Client: An arginine flanked by two isoleucines marks the strand at the center of this site. The target is a histidine kinase/HSP90-like ATPase domain-containing protein from Actinomycetota, possibly just one domain of it.

Target sequence: MTGADQQDTITLRLPPSRAFADLSRVGLAALLRIHRIDPGDIGDLATSVHEIAREMTGGGSEVVVEFRITDTEIVVDLTGDGRTIRISSPRA

Starting minibinder, 68 residues: MVYEIKQDIKKNFPHIEALEYVLIRQDGEDGKIYRYLAITAKGITEKDKEEIRKLMKEKYDVVEVKFN

The predicted pose of the binder on its target:
């Protein structure tokens, strides 16, 4: 098992308004700073998370965003309107 | 899967540099899992794009690959 001694998870609840979709990028940025990951290395992840969060918050339901980091990947789960979308990016 | 995809692309396309990608998984209404890949990299030719699409579909059941 090459998992870390701990997995950090951050959860955000976004109101059903596209105005709050940017909070998902803020949450991701905070997680990256805690783990000292260069945001330039994961630009596609940040873009995809923002675009999907914007779409889902426009659907009239609250969106729960869960950020997780493992040794090998960064995972973002967005849950809303009865569906979950998972976005994964390699760390190294 | 995400790590294996990285290894396969680097192995089969060693000329590609600055490789960055995300794997998107969505559960469909039919109960099937749909996987999409979005790739940014340097040195990707149009021939490479076609070969990557085939490899990702055949090995990982990725239904669509977008190149940024």

How do they meet?

Consultant: The structures here are predictions, and every change in binding reflects a computational model's assessment of them, not a measurement. That arginine is the target's R86. The binder's first strand runs alongside it, with binder Y21, L23 and R25 using their backbones to hydrogen-bond to target S89, S88 and R86, respectively. Between those residues, binder V22 rests against target D44, L45 and I87, and binder I24 also meets I87. From the binder's first helix, V2 covers target S89 and P90.

Client: What does Q26H do, in the binder's first strand?

Consultant: It is predicted to be very harmful. The glutamine lies against target I85, whereas the histidine candidate has no reliable placement on the target. A rigid ring may fit poorly where a flexible chain fits, but there are no dependable new contacts to confirm that.

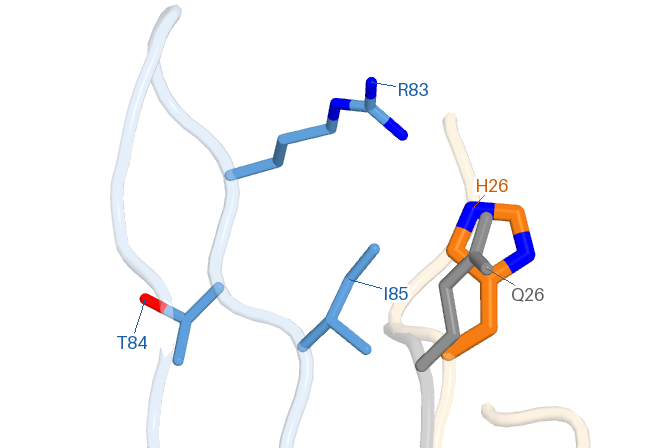
Q26H laid onto the earlier design's pose, with the old side chain in gray, the new one in orange and target R83, T84 and I85 in blue. Only one of the repeated predictions is pictured each time, with dashes for its possible hydrogen bonds; a bond that most other predictions lack is treated as absent in the text.

Client: And K6W, in the first helix?

Consultant: That candidate is less likely to bind than the start, by the model. The lysine only grazes target P90 and A92, and with tryptophan the binder's position becomes uncertain. Bulk could be the trouble, though such faint contacts explain little.

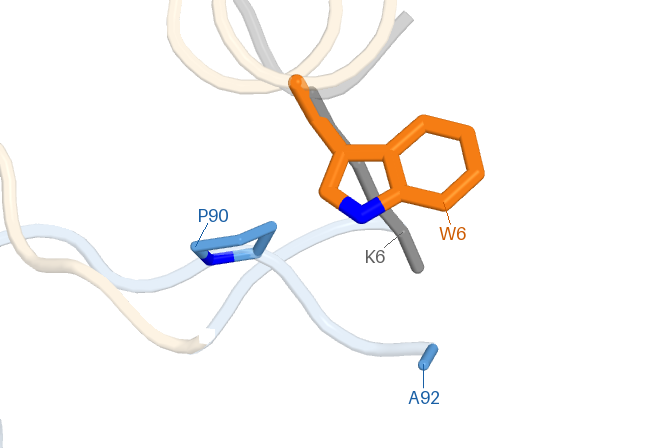
K6W beside target P90 and A92.

Client: How does Y21D fare, back on the strand?

Consultant: This substitution is predicted to be harmful. Besides its backbone bond to target S89, the tyrosine leans on target P90. With aspartate, no trustworthy arrangement emerges. It may be costly to lose the ring, or to bring a negative charge near target D44.

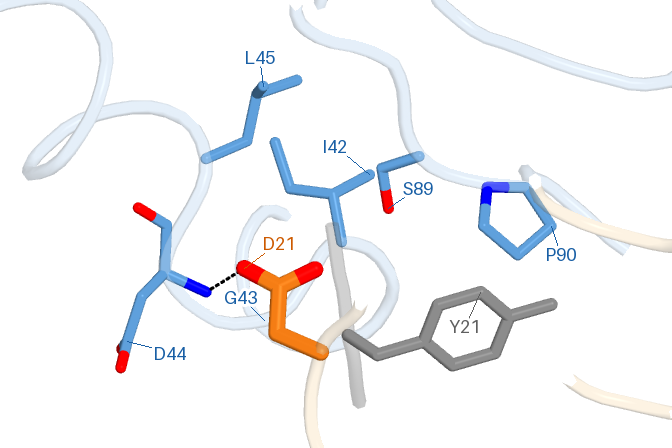
Y21D with target residues including D44, S89 and P90.

Client: What about Y21E/L23F together?

Consultant: By the model, the pair is far less likely to bind, so the start remains the best design so far. The original residues bond through their backbones to target S89 and S88, and the candidate cannot be placed with confidence. The strand pairing may be disturbed, but I cannot separate the two substitutions.

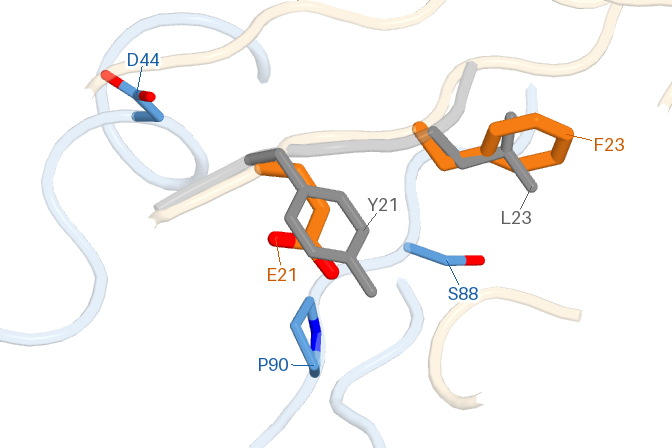
Y21E/L23F laid onto the earlier design's pose, with target D44, S88 and P90.

Client: Suppose position 26 takes arginine, Q26R?

Consultant: That is predicted to be helpful. Arginine keeps the contact with target I85 and adds a salt bridge to E55 on a target helix. Binder I24 also gains contact with target I52. The long side chain seems to suit both surfaces, offering carbon atoms to the isoleucine and a positive tip to the glutamate. This becomes the best design so far, and Q26R carries forward.

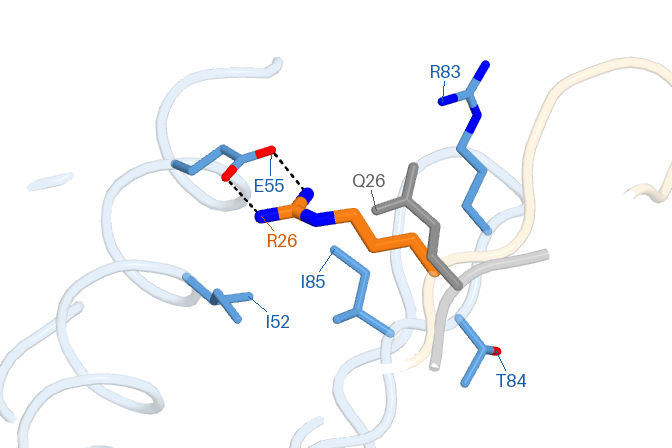
Q26R among target I52, E55, R83, T84 and I85.

Client: On that background, what comes of V2W/L23Y?

Consultant: The combination is predicted to be very harmful. Binder V2 sits against target S88, S89 and P90, while binder L23 pairs with the backbone of S88. With both aromatics present, the model finds no convincing pose. Two large rings might crowd this stretch, although either alone could be responsible.

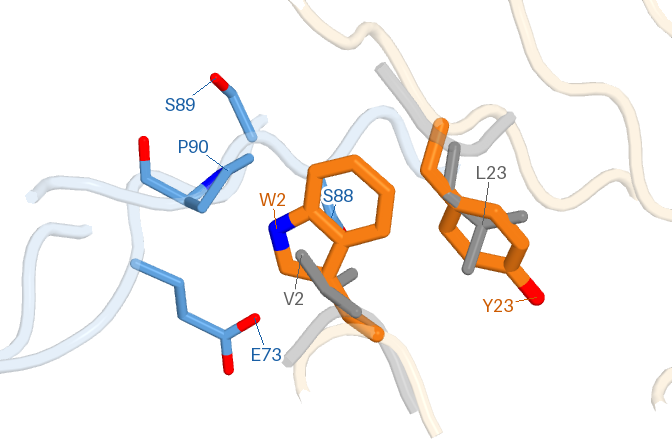
V2W/L23Y laid onto the earlier design's pose, with target E73, S88, S89 and P90.

Client: And exchanging the new arginine for tyrosine, R26Y?

Consultant: Binding becomes less likely, by the model. Tyrosine still touches target I85, but the salt bridge to target E55 is gone. That suggests the charge pair contributes something that covering the isoleucine cannot supply alone. The arginine stays.

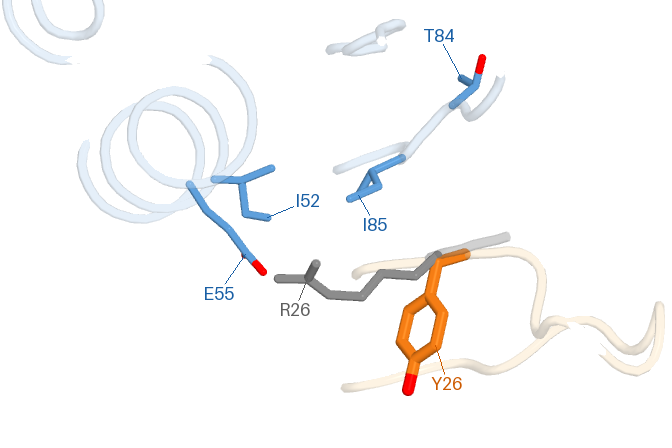
R26Y with target I52, E55, T84 and I85.

Client: What happens with I24D, in the middle of the strand?

Consultant: It is predicted to be harmful. Isoleucine nestles against target I52 and I87, whereas aspartate contacts target R86, with the binder in a different pose. A carboxylate is costly to bury against hydrophobic side chains, which probably disfavors the original arrangement.

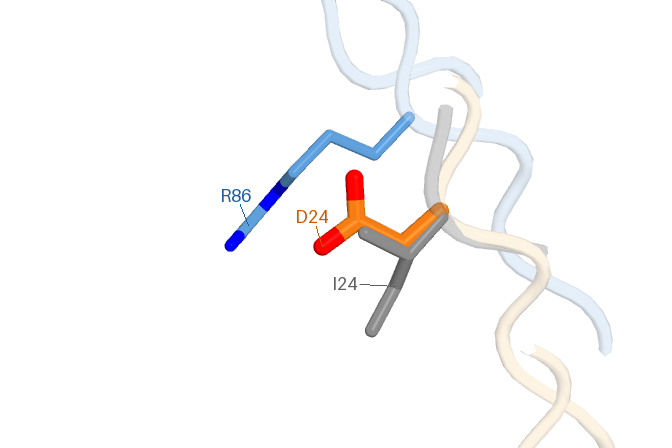
I24D and target R86, with the old binder laid onto the new pose.

Client: How about L23I/R26L?

Consultant: This candidate is much less likely to bind, by the model. It has no dependable pose, so the backbone bond from binder position 23 to target S88 is in doubt. Leucine could in principle cover target I85, but it cannot replace the salt bridge to E55. How much L23I adds to the loss is unknown.

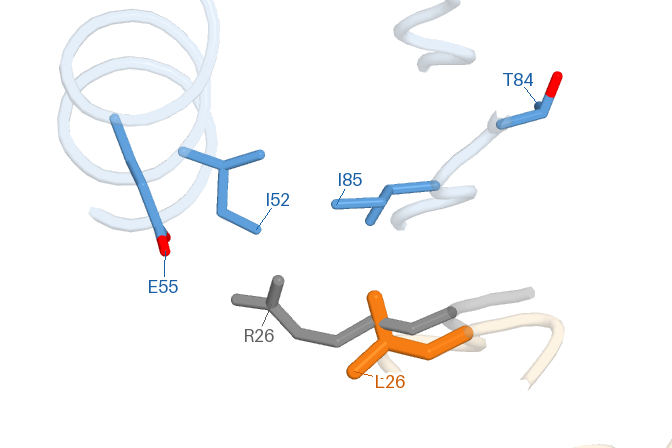
The R26L substitution, with target I52, E55, T84 and I85.

Client: The binder's second strand has an alanine. What does A38D do?

Consultant: It is predicted to be very harmful. The alanine just brushes target D44. With aspartate, the binder sits differently and position 38 has no consistent partner on the target. Repulsion between the two aspartates is a plausible cause, so even a marginal contact may restrict what a position accepts.

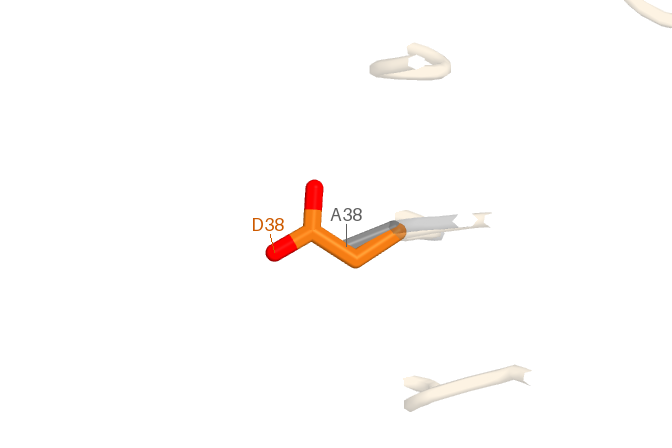
A38D, with the old binder laid onto the new pose and no target residue near enough to draw.

Client: And a charge reversal on the first strand, E20R?

Consultant: The model rates this candidate more likely to bind. Glutamate touches target D41 and lies close to the similarly charged D44. Arginine keeps the D41 contact, adds target I42 and hydrogen-bonds to the backbone of target G40. Elsewhere, binder V22 gains contact with target G43, while binder T40 loses its hydrogen bond to D44. Relief of repulsion in this acidic patch may outweigh that loss. The best design so far now carries E20R/Q26R.

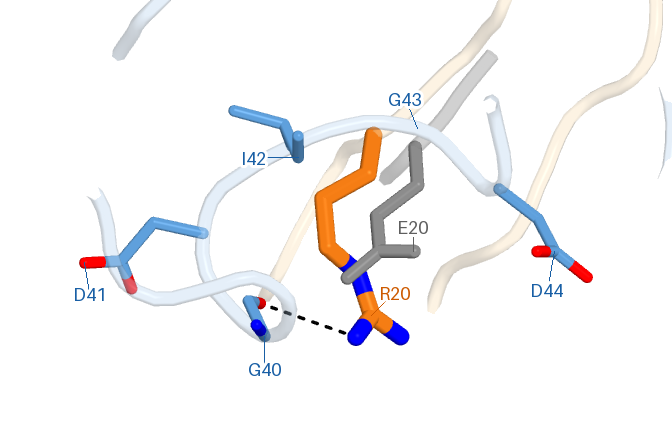
E20R beside target G40, D41, I42, G43 and D44.

Client: What if that position becomes threonine, R20T?

Consultant: It is predicted to be harmless, leaving binding about the same. Threonine retains the contact with target I42 but gives up those with G40 and D41. Since a small neutral residue does about as well, the earlier gain probably owes more to removing glutamate than to adding a positive charge. The best design so far keeps R20.

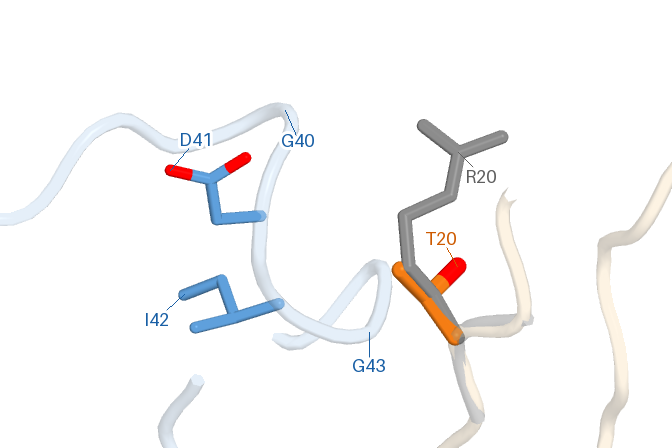
R20T beside target G40, D41, I42 and G43.

Client: What is the verdict on Y21E/D27G?

Consultant: Together they are predicted to be very harmful. Binder Y21 contacts target S89 and P90, binder D27 only skims target T84, and the candidate's placement is unreliable. Every candidate with an acid at position 21 has fared poorly, which fits repulsion from target D44. However, glycine can also loosen a strand, so the blame cannot be assigned.

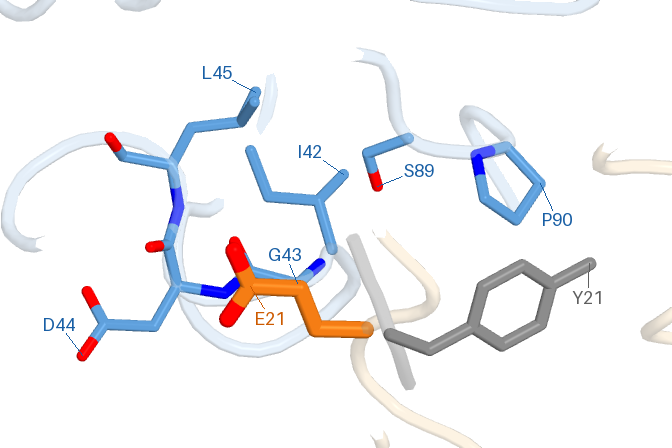
Y21E laid onto the earlier design's pose, with target residues including D44, S89 and P90.

Client: Returning to the helix, what about K6I?

Consultant: By the model, it makes binding less likely. In the best design so far, the lysine hydrogen-bonds to the backbone of target A92, and isoleucine trades that for contact with target P90. Binder M1, V2 and Y3 gain contacts with target E73, S88 and T72, respectively, but binder R20 loses target I42 and binder V22 loses target G43. Gains around the helix seem to come at the strand's expense.

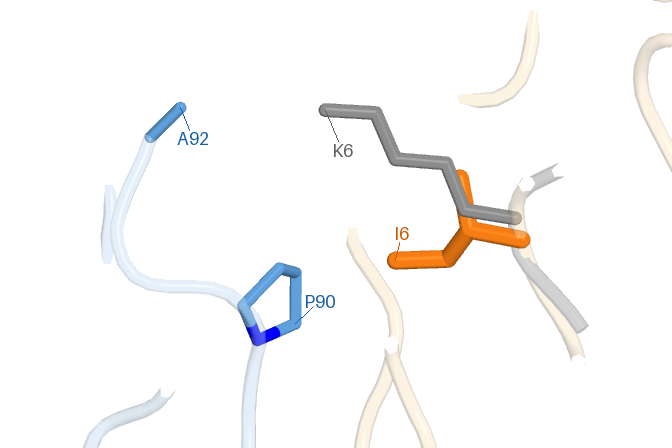
K6I beside target P90 and A92.

Client: And an aromatic in the middle of the strand, I24Y?

Consultant: That is predicted to be very harmful. Tyrosine keeps the isoleucine's contacts with target I52 and I87, and it also touches and hydrogen-bonds to target S48. The contacts alone don't explain the result. The ring may be too large for the space between the target's helix and strand.

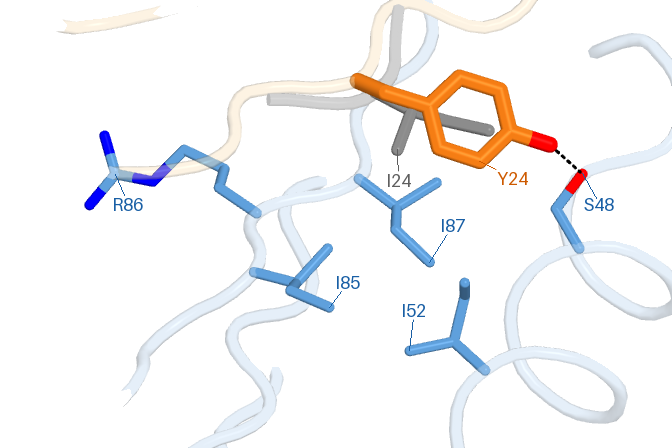
I24Y among target S48, I52, I85, R86 and I87.

Client: What does Y21Q/R25E do?

Consultant: This candidate is far more likely to bind, by the model, and becomes the best design so far. Glutamine keeps the backbone bond to target S89 but loses the tyrosine's contact with P90. Glutamate keeps the backbone pairing with target R86 and removes a positive charge from beside that arginine. Binder M1 and V2 also gain backbone hydrogen bonds to target E73, and V2 picks up target S88. Relieving the repulsion is an appealing explanation, but neither substitution appears alone, so the credit belongs to the pair.

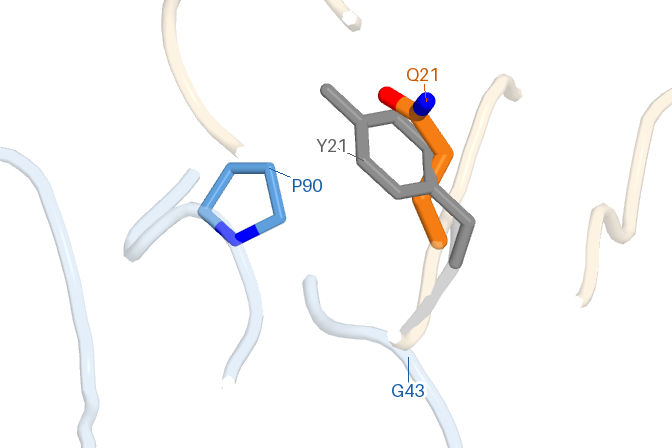
The Y21Q substitution, with target G43 and P90.

Client: Which design ranks highest overall?

Consultant: The one carrying E20R/Y21Q/R25E/Q26R. Its interface is confidently predicted, and by the model it is far more likely to bind than the start.

Final sequence: MVYEIKQDIKKNFPHIEALRQVLIERDGEDGKIYRYLAITAKGITEKDKEEIRKLMKEKYDVVEVKFN

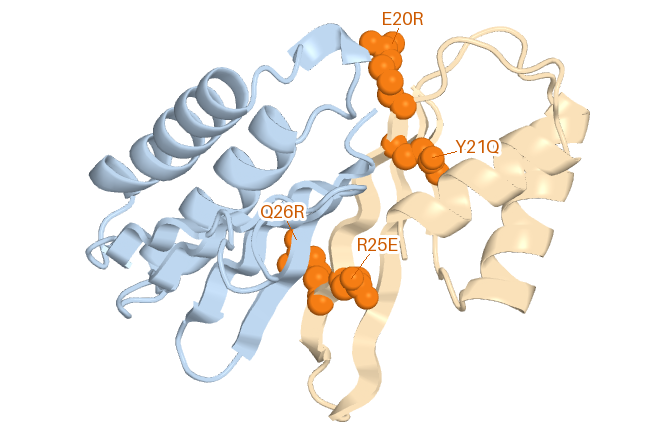
The whole final complex, with the target in pale blue, the binder in pale orange and the side chains that differ from the start as orange spheres.

Client: So what does this target want from a binder?

Consultant: The predictions favor a strand whose backbone at positions 21, 23 and 25 bonds to target S89, S88 and R86. Between them sit modest hydrophobic side chains: binder V22 against target G43, D44 and L45, and binder I24 against target I52 and I87. The binder's first helix adds support, with V2 and Y3 at target E73 and K6 reaching target A92.

They also favor charges suited to each patch. Binder position 26 does best with arginine, which reaches target E55 while covering I85. Position 20, near the target's D41 and D44, accepts arginine or threonine in preference to glutamate. Glutamate at 25, beside target R86, is favored together with glutamine at 21.

On the binder, the predictions argue against acids at 21, 24 and 38, tyrosine at 24, histidine or tyrosine at 26, and tryptophan or isoleucine at 6. Keeping V2, L23 and D27 is the cautious choice, since their replacements appear only in unfavorable pairs.